The binder, a nanobody, covered a largely helical face of the bacterial response regulator TmoT. Acidic side chains lay across the middle of this surface, and a patch containing methionine, tyrosine and arginine lay to one side. All structures and outcomes described here were computed predictions, and none came from an assay.

Target sequence: MSEEIDIEIVDDDESLCRALARLLRAAGYRNIHQSNSAEDFLLAAGRRNPSLLILDVRLPGMSGIDLLEHLRSTGSRIPVVLISSHDEELRRARDMHYDPVAFLSKPFEERDLLSVIHSINP

Starting nanobody: QVQLVESGGGLVQPGRSLRLSCAASGYISIFHGRAWYRQAPGKQRELVASIYSSGYTNYADSVKGRFTISRDNGKNTVYLQMNSLKPEDTAVYYCNVLALDYWGQGTQVTVSS

The predicted pose of the binder on its target:
Amino acid sequence: MSEEIDIEIVDDDESLCRALARLLRAAGYRNIHQSNSAEDFLLAAGRRNPSLLILDVRLPGMSGIDLLEHLRSTGSRIPVVLISSHDEELRRARDMHYDPVAFLSKPFEERDLLSVIHSINP
Amino acid sequence: QVQLVESGGGLVQPGRSLRLSCAASGYISIFHGRAWYRQAPGKQRELVASIYSSGYTNYADSVKGRFTISRDNGKNTVYLQMNSLKPEDTAVYYCNVLALDYWGQGTQVTVSS
Repeated sequence: MSEEIDIEIVDDDESLCRALARLLRAAGYRNIHQSNSAEDFLLAAGRRNPSLLILDVRLPGMSGIDLLEHLRSTGSRIPVVLISSHDEELRRARDMHYDPVAFLSKPFEERDLLSVIHSINP
Repeated sequence: QVQLVESGGGLVQPGRSLRLSCAASGYISIFHGRAWYRQAPGKQRELVASIYSSGYTNYADSVKGRFTISRDNGKNTVYLQMNSLKPEDTAVYYCNVLALDYWGQGTQVTVSS
């Protein structure tokens, strides 16, 4: 059952974070947390220990690709859904092989987000 | 298949500078982040500085303001400029490709009066 997993959304756009959280809650996910930067996420990560990360590439400071790279370098295998409106960024991230990672182009439909989550969260 | 070659270490007096280099070859994307670690005798290896794929940098508190990490993607090389060296900086310095468990042989830096 999907509602038991902890999902963390990392995006500096608070309005988008709220919209994503509402969408995920409507789909049955109950444990949803938000961070507005990669640095804020890293400060909180030990306490929350999320099981899935929804991560925007473009963040102030440390980018979403930088955060993913950092996580893999410290041994974290948290599944990541990497979101970008720039397909070039997603292609570059794919070639770096920081699995488990899935990619989602903006703009996207609700079903596309849910499908991607289902594909990387066994 | 990945080769990392460190250079630039040596013996220097406190307050002096050194520049370390790490050239990478083999099947490494130039977009992978890089890091410098160091290990002093009897201590665990510690992160000194990292430069991520975007160019974002991070430093250990003990070296902030004194050390600068940089990269030259055309040469697939990362550098560590070490200024105002202290005896506490004495260690073997290793470069690493972030998220990959591959290490060079290291280069000794000794800061001694």

Residues are numbered sequentially along each chain, not by an antibody scheme. Every edit was made in the binder, and each mutant was built from and compared with the reference, the best design up to that point.

## Mutant 1: S54N

S54, in CDR2, hydrogen-bonded to target D66 through both its hydroxyl and its backbone. The predicted effect of S54N was strongly negative, and the edit was dropped. The mutant could not be placed reliably on the target. Asparagine can also donate hydrogen bonds, but it may have been too long for such a close approach to the aspartate.

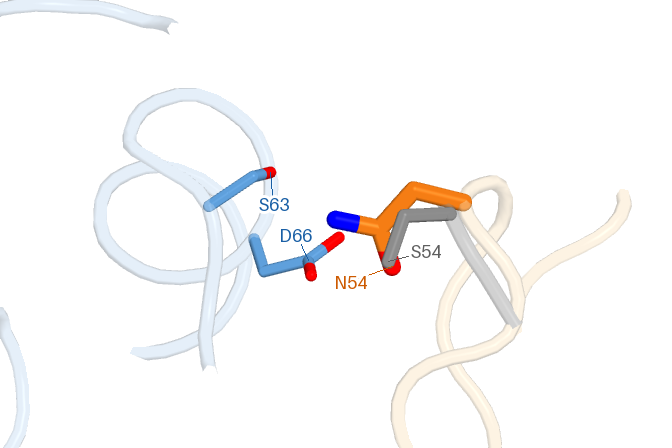
S54N is overlaid on the reference pose near target S63 and D66, with the old side chain gray, the new one orange and target residues blue. Dashes in these pictures mark polar contacts in a single prediction; the discussion ignores those that don't recur across predictions.

## Mutant 2: S53P+Y56R

In CDR2, S53 hydrogen-bonded to target D66 and E69, while Y56 hydrogen-bonded to target E39 and lay against G61 and M62. With S53P+Y56R the modelled interface deteriorated sharply, leaving no dependable binding geometry. Proline lacks a backbone NH and arginine lacks an aromatic ring, so either edit could have been responsible.

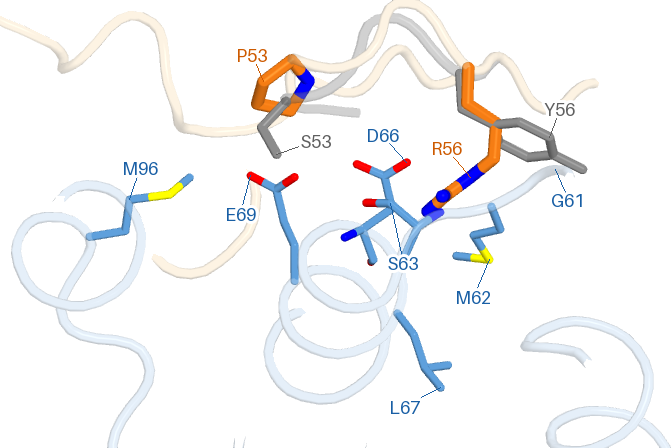
S53P+Y56R is overlaid on the reference pose near target G61, M62, D66 and E69.

## Mutant 3: Y52N

Y52, also in CDR2, rested against target M62, D66, E69 and H70 and hydrogen-bonded to the histidine. Predicted binding was far weaker with Y52N, and the binder's position became uncertain. A short amide probably could not cover the surface that the tyrosine had spanned.

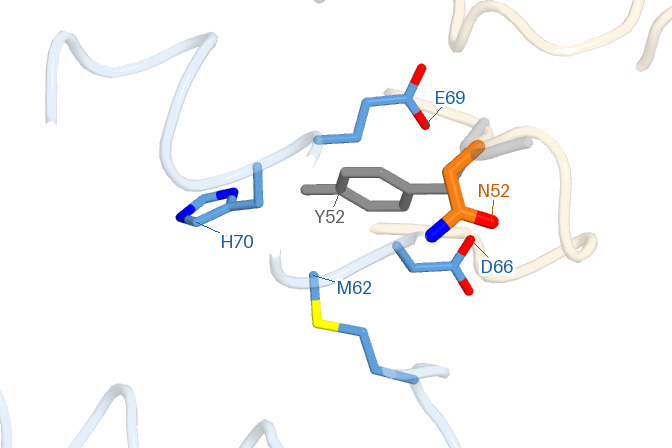
Y52N is overlaid on the reference pose beside target M62, D66, E69 and H70.

## Mutant 4: H32K+L98Q

H32 in CDR1 touched target M96 and Y98, and the binder's L98 in CDR3 touched target E69 and S73. H32K+L98Q was far inferior by the score and gave no trustworthy pose. Both replacements were flexible and polar, which may have loosened the packing, but their effects could not be separated.

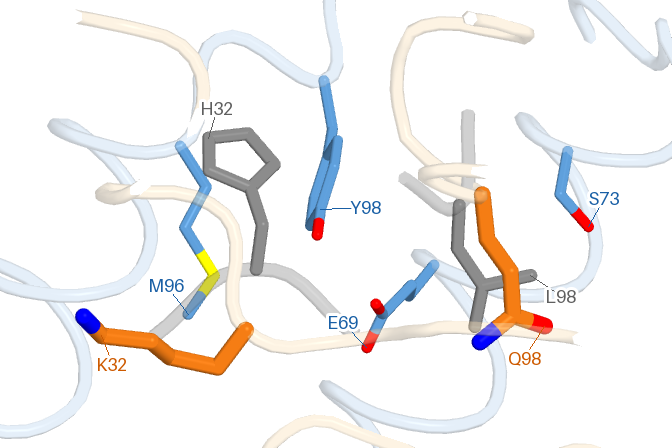
H32K+L98Q is shown with target E69, S73, M96 and Y98.

## Mutant 5: H32F+Y56R

This pair replaced the histidine next to target M96 and Y98 and the tyrosine that met target E39, G61 and M62. It was predicted to destabilize the complex severely. No credible pose emerged to explain why, and phenylalanine could not be judged apart from the accompanying arginine.

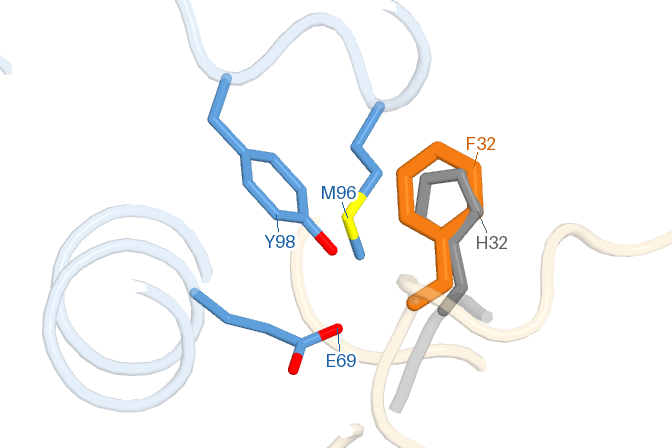
The H32F edit is overlaid on the reference pose near target E69, M96 and Y98.

## Mutant 6: S54K

S54K put a long, positively charged side chain in place of the serine bonded to target D66. Predicted binding was much weaker, with no well-defined pose. Although lysine complements aspartate in charge, both it and asparagine had now fared badly, suggesting that this spot needed serine's compact hydroxyl.

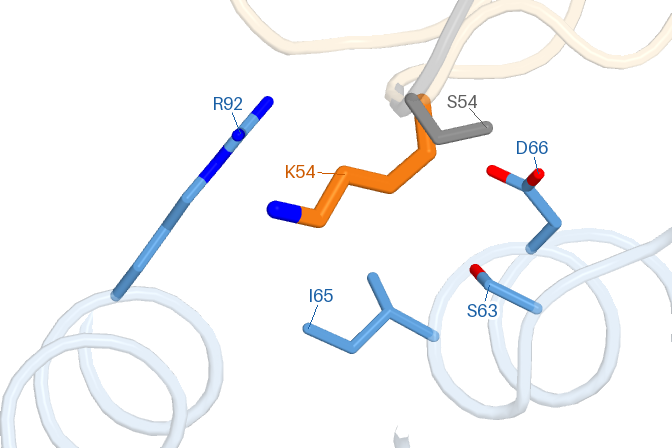
S54K is shown among target S63, I65, D66 and R92.

## Mutant 7: L98G

L98G removed the CDR3 side chain that lay against target E69 and S73. The modelled interface deteriorated greatly, and the binder was no longer placed with confidence. Glycine probably gave up useful packing and may also have made the short loop too mobile.

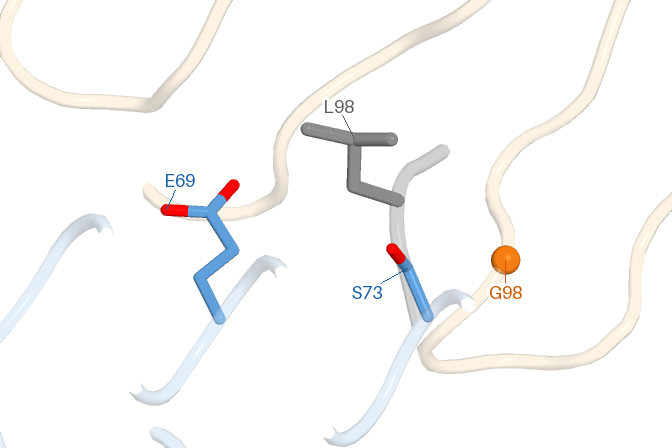
L98G is shown beside target E69 and S73.

## Mutant 8: L98Y+A99N

Both edits enlarged CDR3 residues: L98, which touched target E69 and S73, and A99, which nestled against target R72, S73 and Y98. The predicted effect was heavily negative, and no reliable pose was found. Crowding against the target helix was a plausible cause, though neither edit was tested alone.

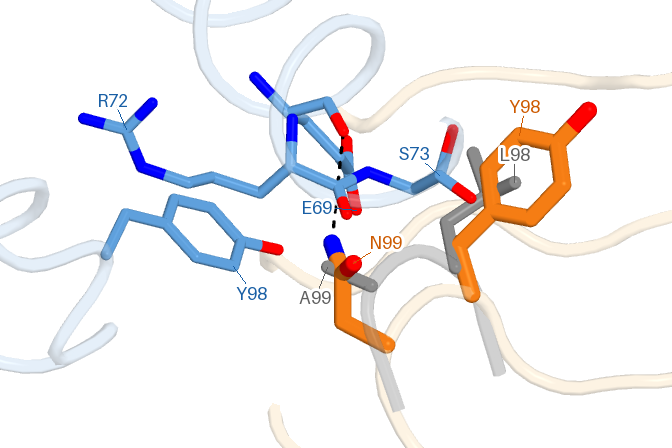
L98Y+A99N is shown with target E69, R72, S73 and Y98.

## Mutant 9: Y52H+Y56F

This mutant changed the CDR2 tyrosines that hydrogen-bonded to target H70 and E39, respectively, and both touched M62. By the score it was greatly inferior, and its placement was unresolved. Rings remained at both positions but the hydroxyls were gone, hinting that aromatic character alone was not enough for at least one of them.

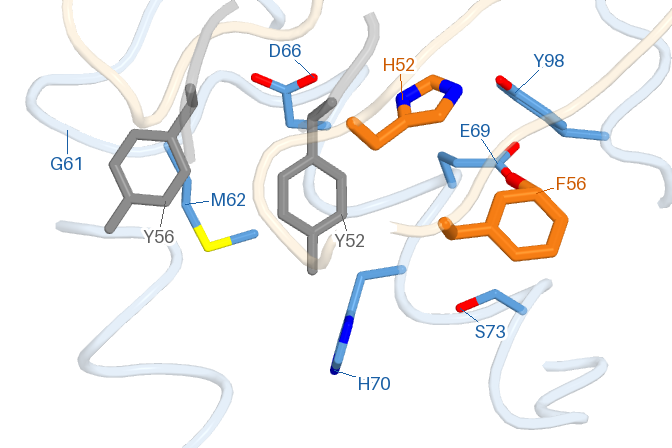
Y52H+Y56F is shown with target G61, M62, D66, E69 and H70.

## Mutant 10: Y56M+L98R

Y56M replaced the ring next to target E39, G61 and M62, and L98R replaced the leucine against target E69 and S73. Together they were predicted to destabilize the complex greatly, and no convincing pose remained. Any attraction between arginine and E69 apparently did not make up for losing the original side chains.

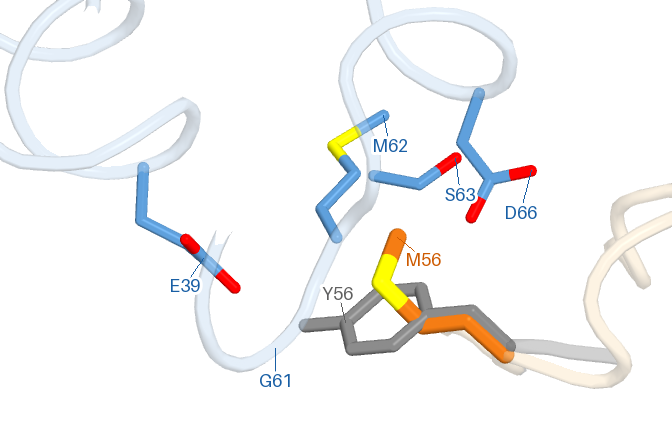
The Y56M edit is overlaid on the reference pose near target E39, G61 and M62.

## Mutant 11: F31D+L100K

F31 in CDR1 leaned on target R92, whereas L100 in CDR3 had no lasting contact with the target. Predicted binding was stronger with F31D+L100K, which became the reference.

D31 formed a salt bridge with R92 and also touched target M96. K100 lay against target Y98 and hydrogen-bonded to the backbone of M96 and H97. Aspartate suited the arginine's charge, and lysine could reach the loop's carbonyl oxygens. Either or both may have supplied the gain.

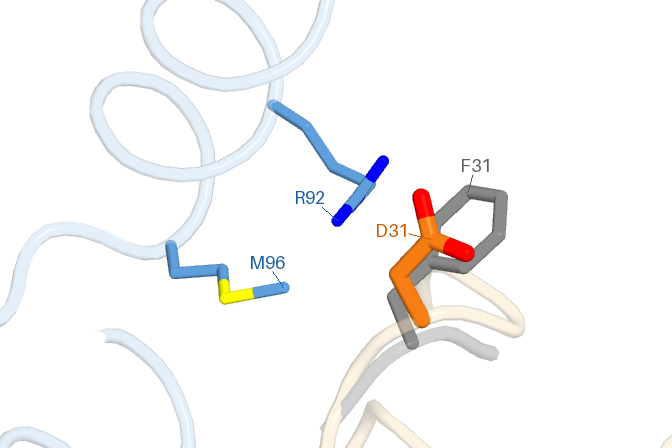
The F31D edit is shown beside target R92 and M96.

## Mutant 12: S53Y

In the new reference, S53 hydrogen-bonded to target D66 and E69 through both its side chain and its backbone. The modelled interface improved with S53Y, and the edit was carried forward.

Y53 kept the backbone bonds and packed against target I65, R92 and M96. The binder's L98 also gained a backbone hydrogen bond to target Y98. Covering this partly nonpolar patch probably outweighed the loss of the serine's side-chain bonds.

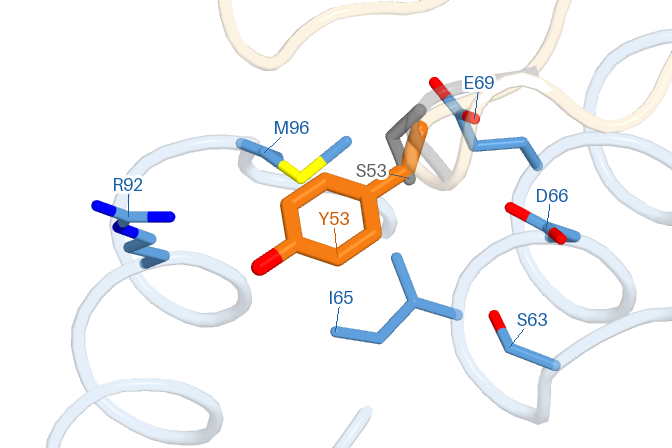
S53Y is shown among target I65, D66, E69, R92 and M96.

## Mutant 13: S29N+H32N

Both edits lay in CDR1, where S29 made no consistent target contact and H32 touched target M96 and Y98. The predicted effect was positive, making this mutant the reference.

N29 hydrogen-bonded to the backbone of target D95. N32 stayed against M96 and hydrogen-bonded to its backbone and to target Y98. The binder's Y53 also gained a hydrogen bond to target R92. Short amides seemed well matched to the exposed backbone here, although the credit could not be divided between them.

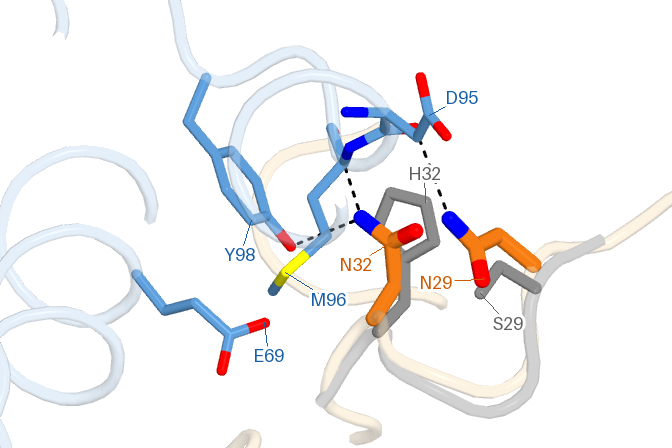
S29N+H32N is shown with target D95, M96 and Y98.

## Mutant 14: Y56R

Made alone this time, Y56R replaced the tyrosine that hydrogen-bonded to target E39 and covered G61 and M62. The complex was predicted to be far less stable, so the reference stood.

The binder moved to a different pose, in which R56 only grazed target P100 and I120. The flat ring and its hydroxyl had probably helped to hold CDR2 in place. This edit might also have been enough to account for mutants 2 and 5.

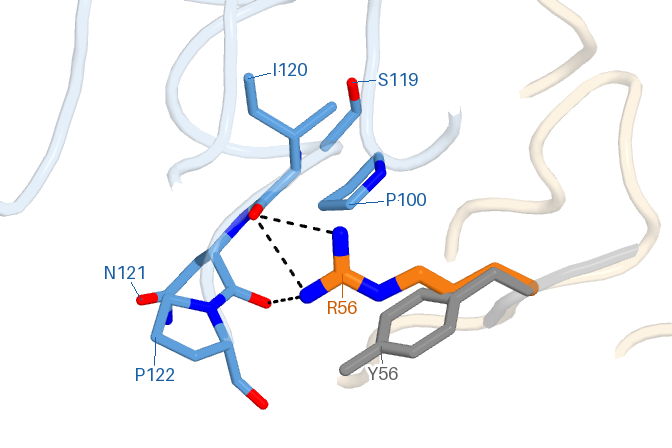
Y56R is shown with the two binders superimposed, near target P100, S119, I120, N121 and P122.

## Mutant 15: G33P+L98V

The backbone of G33 in CDR1 hydrogen-bonded to target E69. The binder's L98 touched the same glutamate and made a backbone bond to target Y98. G33P+L98V was inferior by the score, by a wide margin, and lacked a reliable pose. Proline cannot donate a backbone hydrogen bond and valine has less reach than leucine, so either could have disturbed the fit around E69.

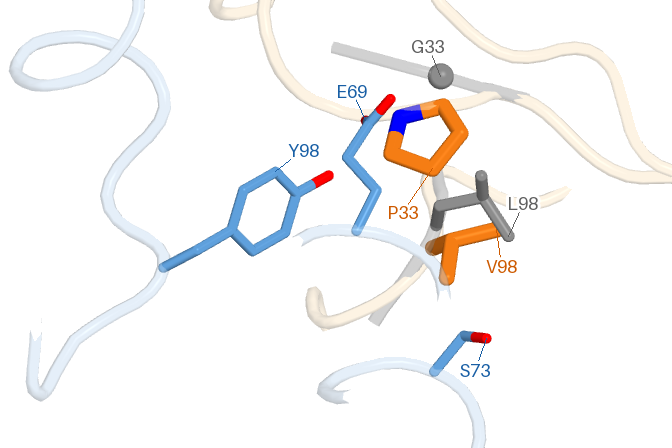
G33P+L98V is overlaid on the reference pose near target E69, S73 and Y98.

## Mutant 16: Y53S+K100R

Y53 covered target I65, R92 and M96 and hydrogen-bonded to R92, while K100 touched target Y98 and bonded to the backbone of M96 and H97. Predicted binding was weaker with Y53S+K100R, and neither edit was kept.

S53 retained only the backbone bonds to target D66 and E69. R100 held on to M96 and Y98 but not H97, and the binder's D31 lost its salt bridge with R92. Removing the ring probably contributed, given mutant 12, but the arginine may have played a part.

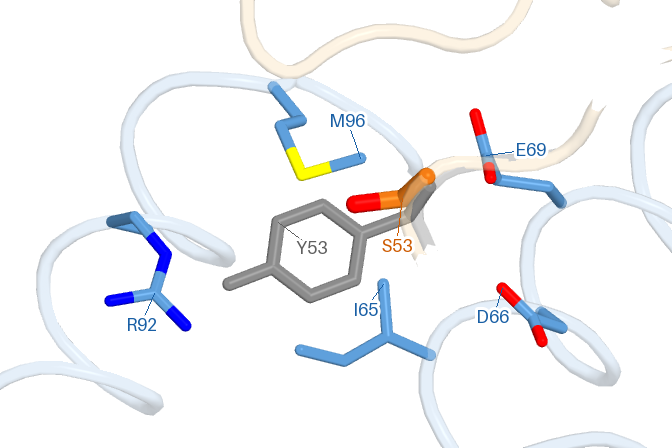
The Y53S edit is shown among target I65, D66, E69, R92 and M96.

## The resulting design

The best design overall was mutant 13, carrying S29N+F31D+H32N+S53Y+L100K. Its predicted binding was much stronger than that of the starting nanobody, and its interface was modelled with confidence.

Final nanobody: QVQLVESGGGLVQPGRSLRLSCAASGYINIDNGRAWYRQAPGKQRELVASIYYSGYTNYADSVKGRFTISRDNGKNTVYLQMNSLKPEDTAVYYCNVLAKDYWGQGTQVTVSS

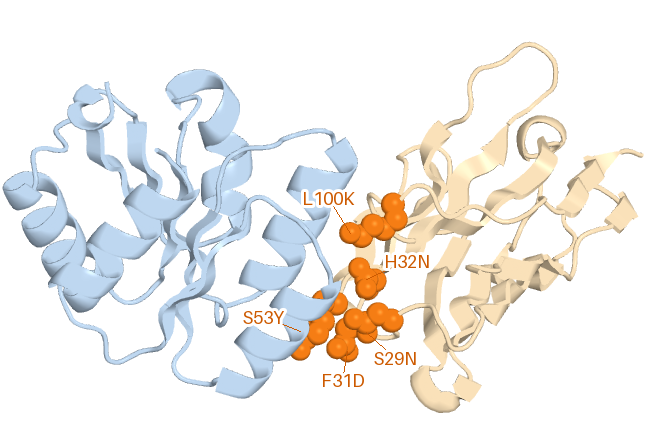
The whole final complex is shown with the target pale blue, the binder pale orange and the side chains that differ from the start as orange spheres.

## What the predictions favored

CDR2 carried the core of the modelled interface. The predictions favored tyrosine at binder position 52 against target M62 and H70, a small serine at 54 against D66, and tyrosine at 56 against E39, G61 and M62. At 53 they preferred tyrosine, whose ring covered target I65, R92 and M96 while its backbone bonded to D66 and E69. Binder G33, L98 and A99 fitted along the target helix around E69 to S73 and were best left alone, although only L98 was tested singly.

The other predicted gains came along the target stretch from R92 to Y98. They favored an acidic residue at binder position 31 facing R92, with asparagines at 29 and 32 and lysine at 100 donating hydrogen bonds to the target backbone. These edits were introduced in pairs, so their individual worth remained uncertain.

The predictions argued against enlarging binder position 54, shrinking 52 or 98, and placing proline at 33 or 53, where the backbone bonded to the target, though each proline came with a second edit. They also discouraged adding positive charge simply because an acid was nearby: at 54 and 56, the shape and hydrogen bonding of the original residues appeared to matter more.